# Antibody mutations at the surface of a universal stress protein

The antibody Fv studied here covers a patch of universal stress protein where beta strands are flanked by loops and helices. This surface mixes charged side chains with aromatic and aliphatic ones.

Target sequence: MYKQILVPVDLNEKGFADKAVELAVWHAKQSNAELHLLNVLPGIHMSMVSSYFPKDAAKKMKEDVSIQLNEFAAKFVDEEVVYKVHVSEGKPYVTILDYAERLGADLIVMPSHKRSKIDKVMLGSVASKVVENSPINVMVVKPQG

Starting antibody: VH: EVKLVESEGGLVQPGSSMKFSCTASGFTFSKYGMAWVRQVPGKGLEWVANITKNGKRTDYLDSLKSRFIISRDNAKNILYLQMSSLKSEDTATYYCARLNDKREPYYWGQGTTLTVSS VL: DIVMTQSQKFMSTSVGDRVSVTCKASQNIESYLAWYQQKPGQSPKALIYSATKRISGVPDRFTGSGSGTDFTLTINNVQSEDLAYFCQQSFVTPYTFGGGTKLEIK

Predicted structure:
Amino acid sequence: MYKQILVPVDLNEKGFADKAVELAVWHAKQSNAELHLLNVLPGIHMSMVSSYFPKDAAKKMKEDVSIQLNEFAAKFVDEEVVYKVHVSEGKPYVTILDYAERLGADLIVMPSHKRSKIDKVMLGSVASKVVENSPINVMVVKPQG
Amino acid sequence: EVKLVESEGGLVQPGSSMKFSCTASGFTFSKYGMAWVRQVPGKGLEWVANITKNGKRTDYLDSLKSRFIISRDNAKNILYLQMSSLKSEDTATYYCARLNDKREPYYWGQGTTLTVSS
Amino acid sequence: DIVMTQSQKFMSTSVGDRVSVTCKASQNIESYLAWYQQKPGQSPKALIYSATKRISGVPDRFTGSGSGTDFTLTINNVQSEDLAYFCQQSFVTPYTFGGGTKLEIK
């Protein structure tokens, strides 16, 4: 059914596979879809920040996060699922939509809130913006409960 | 030494079927994804199909998906390409390739030539 | 589909020269790019993977650079053989190749 599935992954709490990741993997298996794990680094005003940082330091930070994301995938993505990892800097919802377009994704799977939020009834700002602006299906996954 | 040896090619008529094999040696075959890539004489390279190391996932160029089947036998260290309903545009040299972690051809066989002519 | 464009189909050069072969992707493919060399009558040989990483055993006169959409294979000390160079993206299927660049050695 799906061919390219995009799942944003939050690495702030290492060792966790949230429900969104679990469902994305399941759908990738059922549809024989390629799974794309995306981590968006906080990049507030990245043009200004990058002018103060050496280019080598920013590149090494992305490389380190990419290693962590690959380690995460090795633990939680079934061996038969073909996946790629992506690390980018920027505004989360904008970056998610950009990757969805570039990858030709036909499904975005994401949690309704960040893991650490107390209010689980309301839709988080990232998920709300993705749903509002996405030209493709978005599966918003409620926290485990 | 990594070695990939494609089976003998041939001349066939349109509508025929043919099966290529690729015998692998010098590495642990079951640890690597494999691919078929073809090249029309004097023209560019075209990706045909990939298969994962355990054989459970295959990906094809969309135009070939209904006629070509990639498969592997990890016990015998052989990669296969079954081709059916062959057309003149399938005339090419077919290469067996071992993939890296990015699914890029890394080691290539010597190639085997298929000619489809009426 | 991602189109890989090698705008120069032929390049004239001389033994010992430094040449730059370019490859442009129709969209951002990050570093999911490989470079291949092909001699007449032979199968392709991998030179560079992940845009910049040299395959083991490949001479250091071959250097890959670039990311995103614009990629370059730099060849120092060009040899006296007719050679073609191809790029390929592996970002998303179909894994498309560039049309190739042939060096014509004078």
């Amino acid at each position: 059914m799906y061919k390219q599935i995009l799942v944003p992954v939050d690495l702030n709490e290492k060792g966790f596979a949230d429900k969104a990741v679990e469902l994305a993997v399941w759908h990738a298996k059922q549809s024989n879809a390629e799974l794309h794990l995306l981590n968006v680094l906080p990049g507030i005003h990245m043009s200004m920040v990058s002018s103060y940082f050496p280019k080598d330091a920013a590149k090494k930070m992305k490389e380190d996060v990419s290693i962590q994301l690959n380690e995460f995938a090795a633990k939680f993505v079934d061996e038969e699922v073909v996946y790629k990892v992506h690390v980018s800097e920027g505004k989360p919802y904008v970056t998610i939509l950009d990757y969805a377009e570039r990858l030709g994704a036909d499904l975005i799977v994401m949690p309704s809130h960040k893991r650490s939020k107390i209010d689980k009834v309301m839709l988080g700002s990232v998920a709300s913006k993705v749903v509002e602006n996405s030209p493709i299906n978005v599966m918003v996954v409620k926290p485990q409960g | 030494e990594v070695k990939l040896v494609e089976s003998e090619g041939g001349l066939v008529q349109p509508g025929s079927s043919m099966k290529f094999s690729c015998t692998a040696s010098g590495f642990t075959f079951s640890k690597y994804g494999m691919a078929w890539v073809r090249q029309v004489p004097g023209k560019g390279l075209e990706w045909v199909a990939n298969i994962t190391k355990n054989g459970k996932r295959t990906d094809y160029l969309d135009s070939l998906k209904s006629r070509f089947i990639i498969s592997r036998d990890n016990a015998k260290n052989i990669l296969y390409l079954q081709m059916s309903s062959l057309k003149s545009e399938d005339t090419a040299t077919y290469y067996c390739a071992r993939l890296n972690d990015k699914r890029e051809p890394y080691y290539w066989g010597q190639g085997t030539t298929l000619t489809v002519s009426s | 589909d991602i189109v890989m464009t090698q705008s120069q189909k032929f390049m004239s050069t001389s033994v010992g020269d430094r040449v730059s072969v370019t490859c442009k992707a129709s969209q951002n493919i990050e570093s999911y790019l490989a470079w291949y060399q092909q001699k007449p009558g032979q199968s392709p040989k991998a030179l560079i993977y992940s845009a910049t990483k040299r395959i083991s055993g490949v001479p250091d006169r071959f250097t890959g650079s670039g990311s995103g959409t614009d990629f370059t294979l730099t060849i120092n000390n060009v040899q006296s053989e007719d050679l073609a160079y191809f790029c390929q993206q592996s970002f998303v299927t179909p894994y498309t190749f560039g049309g190739g660049t042939k060096l014509e050695i004078k």

All structures and effects on binding are a prediction model's presumably sensible guesses, not measurements. Numbering is sequential along each chain rather than by an antibody scheme. Each step tests a mutation against the working design, the best variant so far.

## Light-chain glutamine 27 to tyrosine

Gln27 in CDR-L1 rests against target Arg102 and hydrogen-bonds to its backbone. How does tyrosine fare here?

The calculation disfavors it, and Gln27 stays. No reliable pose emerges; perhaps the rigid ring cannot reproduce glutamine's polar contact.

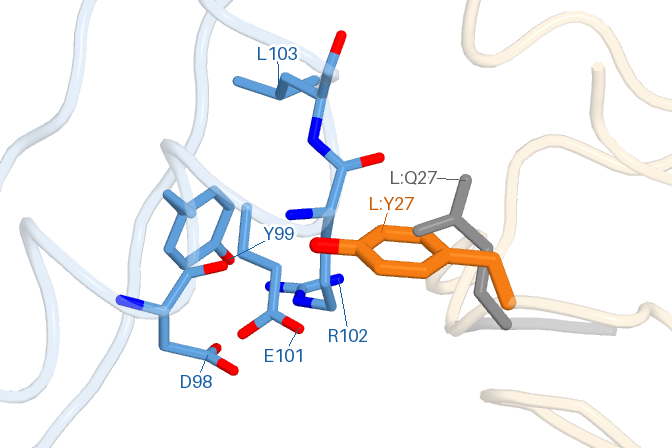
Light-chain glutamine 27 (gray) to tyrosine (orange), overlaid on the earlier pose, with target residues including Tyr99 and Arg102 in blue. These views use one predicted model apiece and draw its polar contacts as dashes; the discussion ignores those that don't recur across predictions.

## Light-chain tyrosine 95 to tryptophan

Tyr95 in CDR-L3 hydrogen-bonds to target Glu34. What does a larger aromatic do?

Tryptophan is predicted to be damaging and is dropped. Its contacts are uncertain, but the double ring may be too bulky.

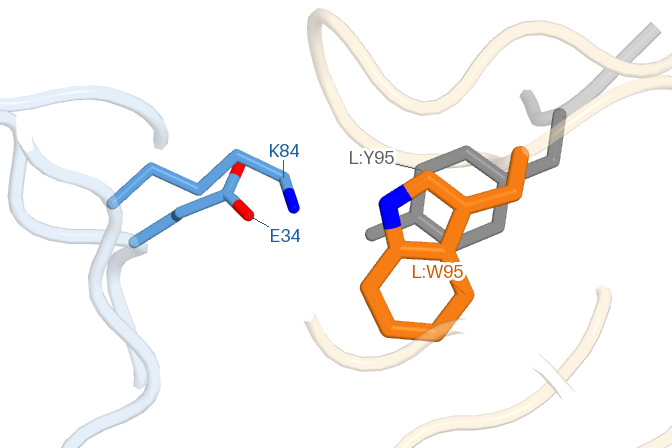
Light-chain tyrosine 95 to tryptophan, beside target Glu34 and Lys84.

## Light-chain phenylalanine 91 to tyrosine

Phe91 in CDR-L3 lies against target His86 and Leu103. What follows from adding a hydroxyl?

The calculation favors it, so Tyr91 enters the working design. The ring keeps both contacts, its backbone hydrogen-bonds to target Lys84, and heavy-chain Lys65 no longer sits near the like-charged target Lys3. The gain may reflect this resettling more than the hydroxyl itself.

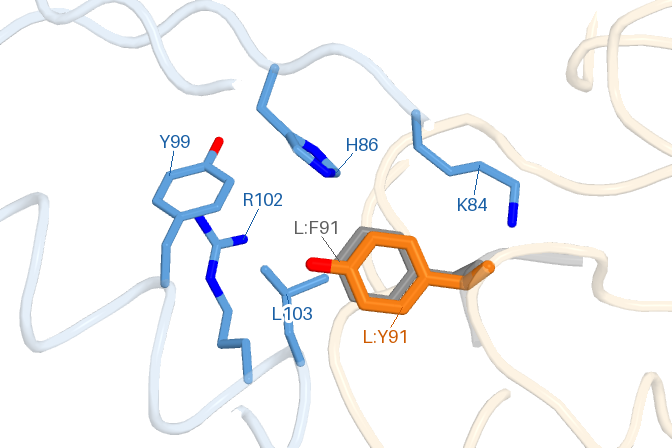
Light-chain phenylalanine 91 to tyrosine, with target Lys84, His86 and Leu103.

## Heavy-chain arginine 57 to lysine

Arg57 in CDR-H2 hydrogen-bonds to the backbone of target Asn32 and Ala33, and touches target Asn32 and Val82. How does another positive residue compare?

Lysine is strongly disfavored, and Arg57 remains. The complex cannot be placed reliably. Charge alone seems insufficient, perhaps because lysine lacks a branched polar tip to bridge backbone groups.

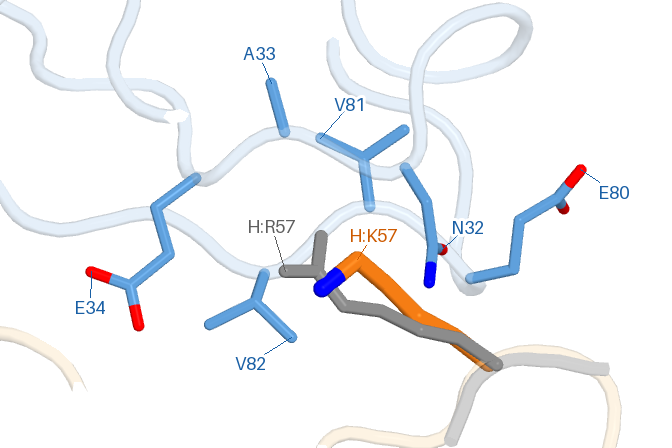
Heavy-chain arginine 57 to lysine, overlaid on the earlier pose near target Asn32, Ala33 and Val82.

## Light-chain glutamate 30 to tryptophan

Glu30 in CDR-L1 hydrogen-bonds to target His86 and Tyr99 and leans on the latter. What if a large ring replaces it?

The mutation is predicted to be highly damaging and is discarded. No trustworthy pose results, plausibly because tryptophan cannot accept the carboxylate's hydrogen bonds.

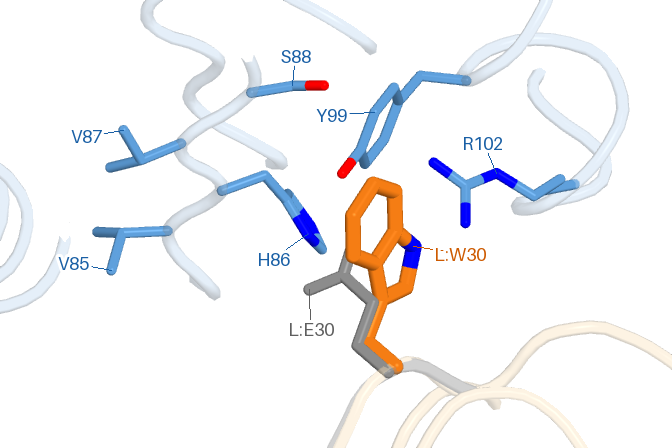
Light-chain glutamate 30 to tryptophan, overlaid on the earlier pose near target His86 and Tyr99.

## Light-chain threonine 93 to serine

Thr93 in CDR-L3 only grazes target Gln4 and Glu34. Does removing its methyl group matter?

The calculation strongly disfavors serine, so Thr93 stays. The variant has no dependable pose, and threonine's faint contacts do not explain so large an effect.

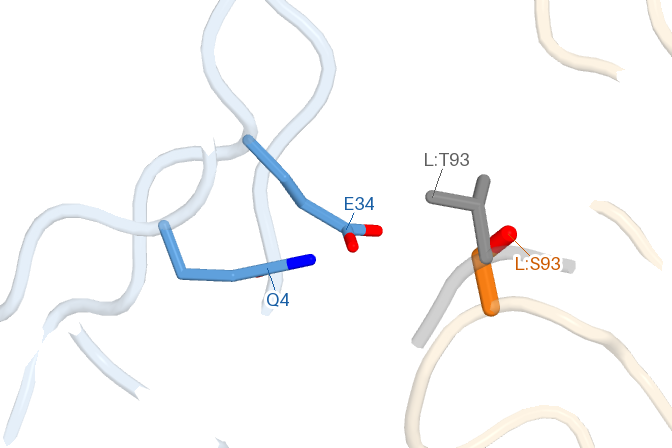
Light-chain threonine 93 to serine, beside target Gln4 and Glu34.

## Heavy-chain asparagine 54 to lysine

Asn54 in CDR-H2 brushes target Glu79 and Glu80. What does a positive charge do beside these acids?

Lysine is predicted to be tolerated, without clear gain, and is not adopted. It forms a salt bridge with target Glu79, and light-chain Tyr91 reaches target Arg102. However, light-chain Asn28 and Glu30 lose hydrogen bonds to target Arg102 and Tyr99, respectively, so gains and losses may cancel.

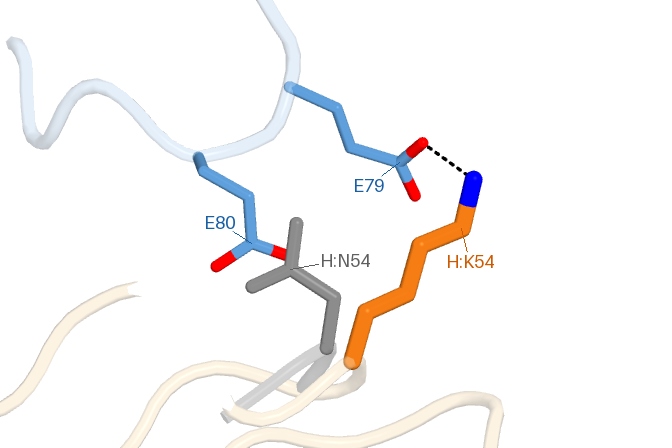
Heavy-chain asparagine 54 to lysine, with target Glu79 and Glu80.

## Light-chain tyrosine 95 to arginine

Tyr95 still hydrogen-bonds to target Glu34. How does arginine suit this spot?

It is strongly disfavored, leaving Tyr95 in place. The binding geometry is unresolved. Although arginine could pair with Glu34, nearby target Lys84 may repel it, and the ring's shape is lost.

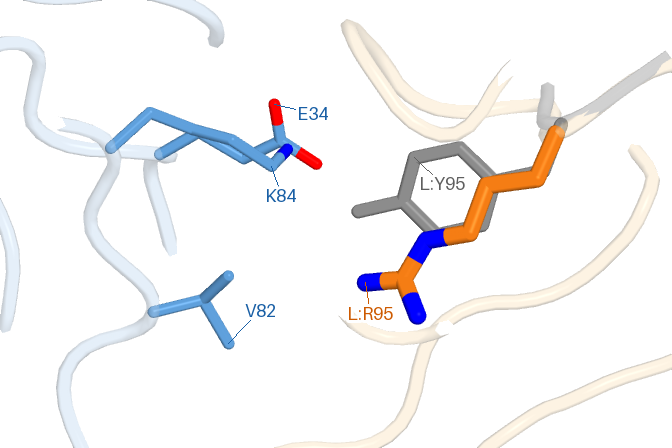
Light-chain tyrosine 95 to arginine, overlaid on the earlier pose near target Glu34 and Lys84.

## Heavy-chain arginine 103 to glutamine

Arg103 in CDR-H3 sits against target Val82. What happens with a shorter, neutral side chain?

Glutamine is predicted to be highly advantageous and joins the working design. It keeps the Val82 contact, while light-chain Thr93 and Tyr95 gain hydrogen bonds to target Glu34 and Lys84, respectively. Light-chain Asn28 loses one to target Arg102, as does light-chain Glu30 to target Tyr99. Removing positive charge near a hydrophobic valine and Lys84 may account for the benefit.

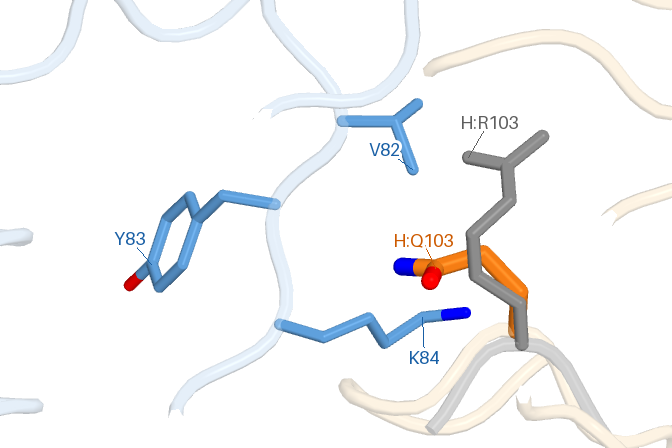
Heavy-chain arginine 103 to glutamine, with target Val82, Tyr83 and Lys84.

## Heavy-chain arginine 57 to phenylalanine

Arg57 now touches target Asn32, Glu80 and Val82, with hydrogen bonds to the target backbone at Asn32 and Ala33. How does an aromatic ring compare?

The calculation strongly disfavors phenylalanine, and Arg57 is retained. No convincing pose appears, probably because a nonpolar ring cannot hydrogen-bond to that backbone.

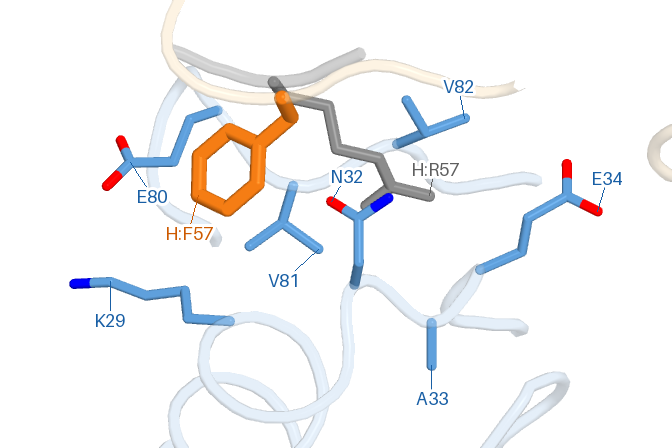
Heavy-chain arginine 57 to phenylalanine, overlaid on the earlier pose near target Asn32, Ala33 and Val82.

## Light-chain tyrosine 91 to phenylalanine

Tyr91 contacts target His86, Arg102 and Leu103, and its backbone hydrogen-bonds to target Lys84. What does restoring phenylalanine do?

The reversal is favored, and Phe91 is carried forward. The pose shifts, preserving those contacts and adding target Tyr99. Heavy-chain Lys53 and Arg57 gain hydrogen bonds to the backbone of target Glu79 and Lys3, respectively, though Arg57 lets go of target Ala33, Glu80 and Val82. Since tyrosine was preferred earlier, the better ring apparently depends on its surroundings, which now include heavy-chain Gln103.

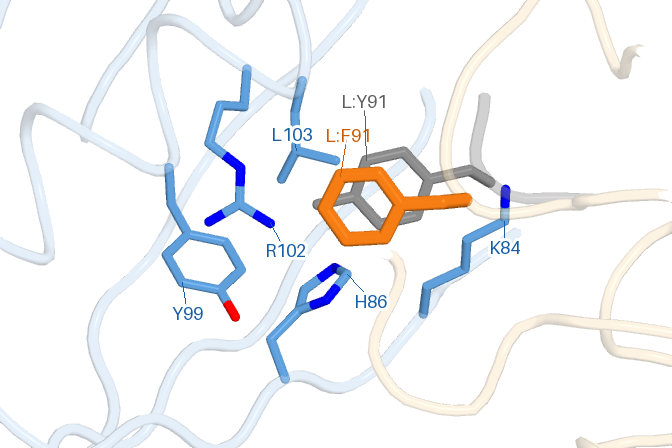
Light-chain tyrosine 91 to phenylalanine, with target His86, Tyr99, Arg102 and Leu103.

## Light-chain threonine 93 to serine, in the shifted pose

Thr93 now has no consistent contact with the target. How does serine fare in this setting?

It is predicted to be tolerated but no better, so Thr93 remains. Serine's backbone hydrogen-bonds to target Glu34, while heavy-chain Asp59 approaches that same acid and other hydrogen bonds come and go. These changes may offset one another.

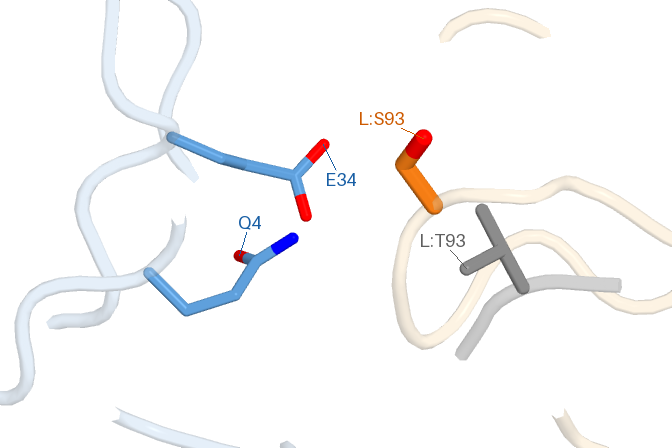
Light-chain threonine 93 to serine, with target Gln4 and Glu34.

## Light-chain glutamate 30 to serine

Glu30 now nestles against target His86 and Tyr99, hydrogen-bonding to both. What does a small polar residue do instead?

Serine is predicted to be severely damaging, and Glu30 stays. The pose is uncertain, but serine is probably too short to reach both partners. Together with tryptophan's result, this suggests that glutamate's length and carboxylate matter.

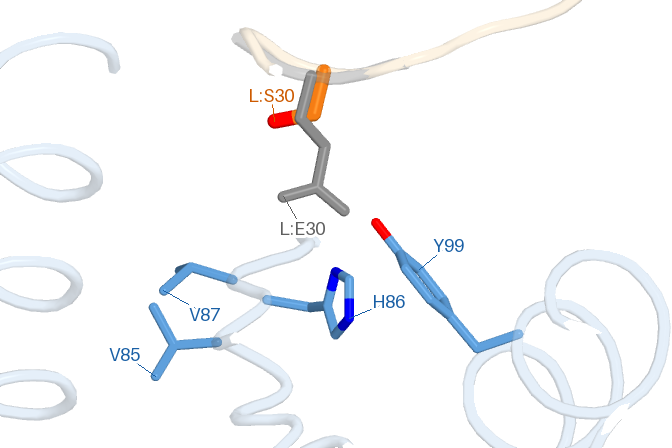
Light-chain glutamate 30 to serine, overlaid on the earlier pose near target His86 and Tyr99.

## Heavy-chain arginine 57 to glutamine

Arg57 currently touches target Asn32 and hydrogen-bonds to the backbone of target Lys3 and Asn32. What about a neutral amide?

The calculation is about indifferent, and the working design keeps Arg57. Glutamine touches Asn32 and hydrogen-bonds to the backbone of target Ala33 and Val82. Among other exchanges, heavy-chain Lys56 leaves Asn32 for a salt bridge with target Glu80. Unlike lysine and phenylalanine, glutamine has a branched polar tip, as arginine does, which may matter more than charge.

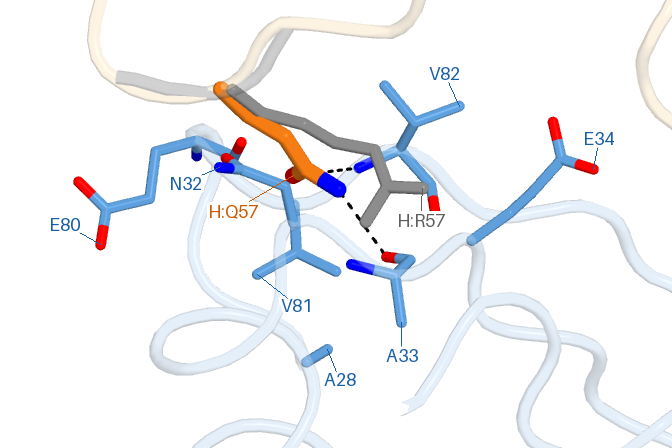
Heavy-chain arginine 57 to glutamine, with the earlier antibody overlaid on the new pose near target Asn32, Ala33 and Val82.

## Light-chain tyrosine 95 to phenylalanine

Tyr95 now hydrogen-bonds to target Lys84. What is the effect of removing its hydroxyl?

Phenylalanine is predicted to be tolerated, with no real advantage, so Tyr95 stays. The new ring merely skims Lys84. Given the tryptophan and arginine results, ring size and shape seem more important than the hydrogen bond.

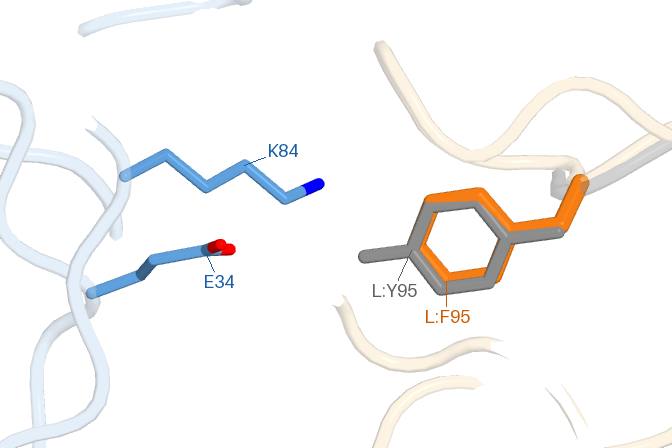
Light-chain tyrosine 95 to phenylalanine, beside target Glu34 and Lys84.

## The resulting design

Best sequence of the series: VH: EVKLVESEGGLVQPGSSMKFSCTASGFTFSKYGMAWVRQVPGKGLEWVANITKNGKRTDYLDSLKSRFIISRDNAKNILYLQMSSLKSEDTATYYCARLNDKQEPYYWGQGTTLTVSS VL: DIVMTQSQKFMSTSVGDRVSVTCKASQNIESYLAWYQQKPGQSPKALIYSATKRISGVPDRFTGSGSGTDFTLTINNVQSEDLAYFCQQSFVTPYTFGGGTKLEIK

The calculation strongly favors this design over the start, and its interface is modelled with confidence. Because light-chain position 91 returns to phenylalanine, the only net mutation is heavy-chain arginine 103 to glutamine.

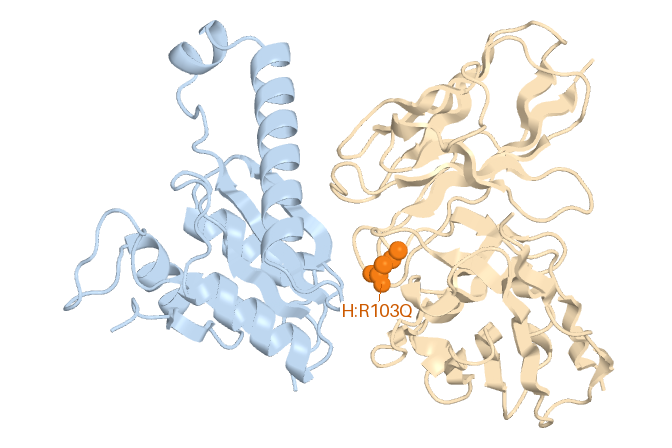
The final complex, with the target pale blue, the antibody pale orange and heavy-chain Gln103 as orange spheres.

## What this target wants from a binder

On the light chain, the predictions favor Glu30 hydrogen-bonding to target His86 and Tyr99, and an aromatic ring at position 91 against target His86, Tyr99, Arg102 and Leu103. Phenylalanine is preferred there once heavy-chain Gln103 is present. Light-chain position 95 suits tyrosine or phenylalanine near target Lys84, and position 27 suits glutamine beside target Arg102.

On the heavy chain, they favor neutral glutamine over arginine at position 103, against target Val82. Position 57 suits arginine or glutamine, both able to hydrogen-bond to the target's loop backbone. Heavy-chain Lys53 pairs with target Glu79, and another lysine at position 54 adds no predicted benefit.

The predictions argue against lysine or phenylalanine at heavy-chain 57. On the light chain, they discourage tyrosine at 27, tryptophan or serine at 30, and tryptophan or arginine at 95. Threonine is the safer choice at light-chain 93, where, as at 91, the computed effect of a mutation depends on the rest of the design.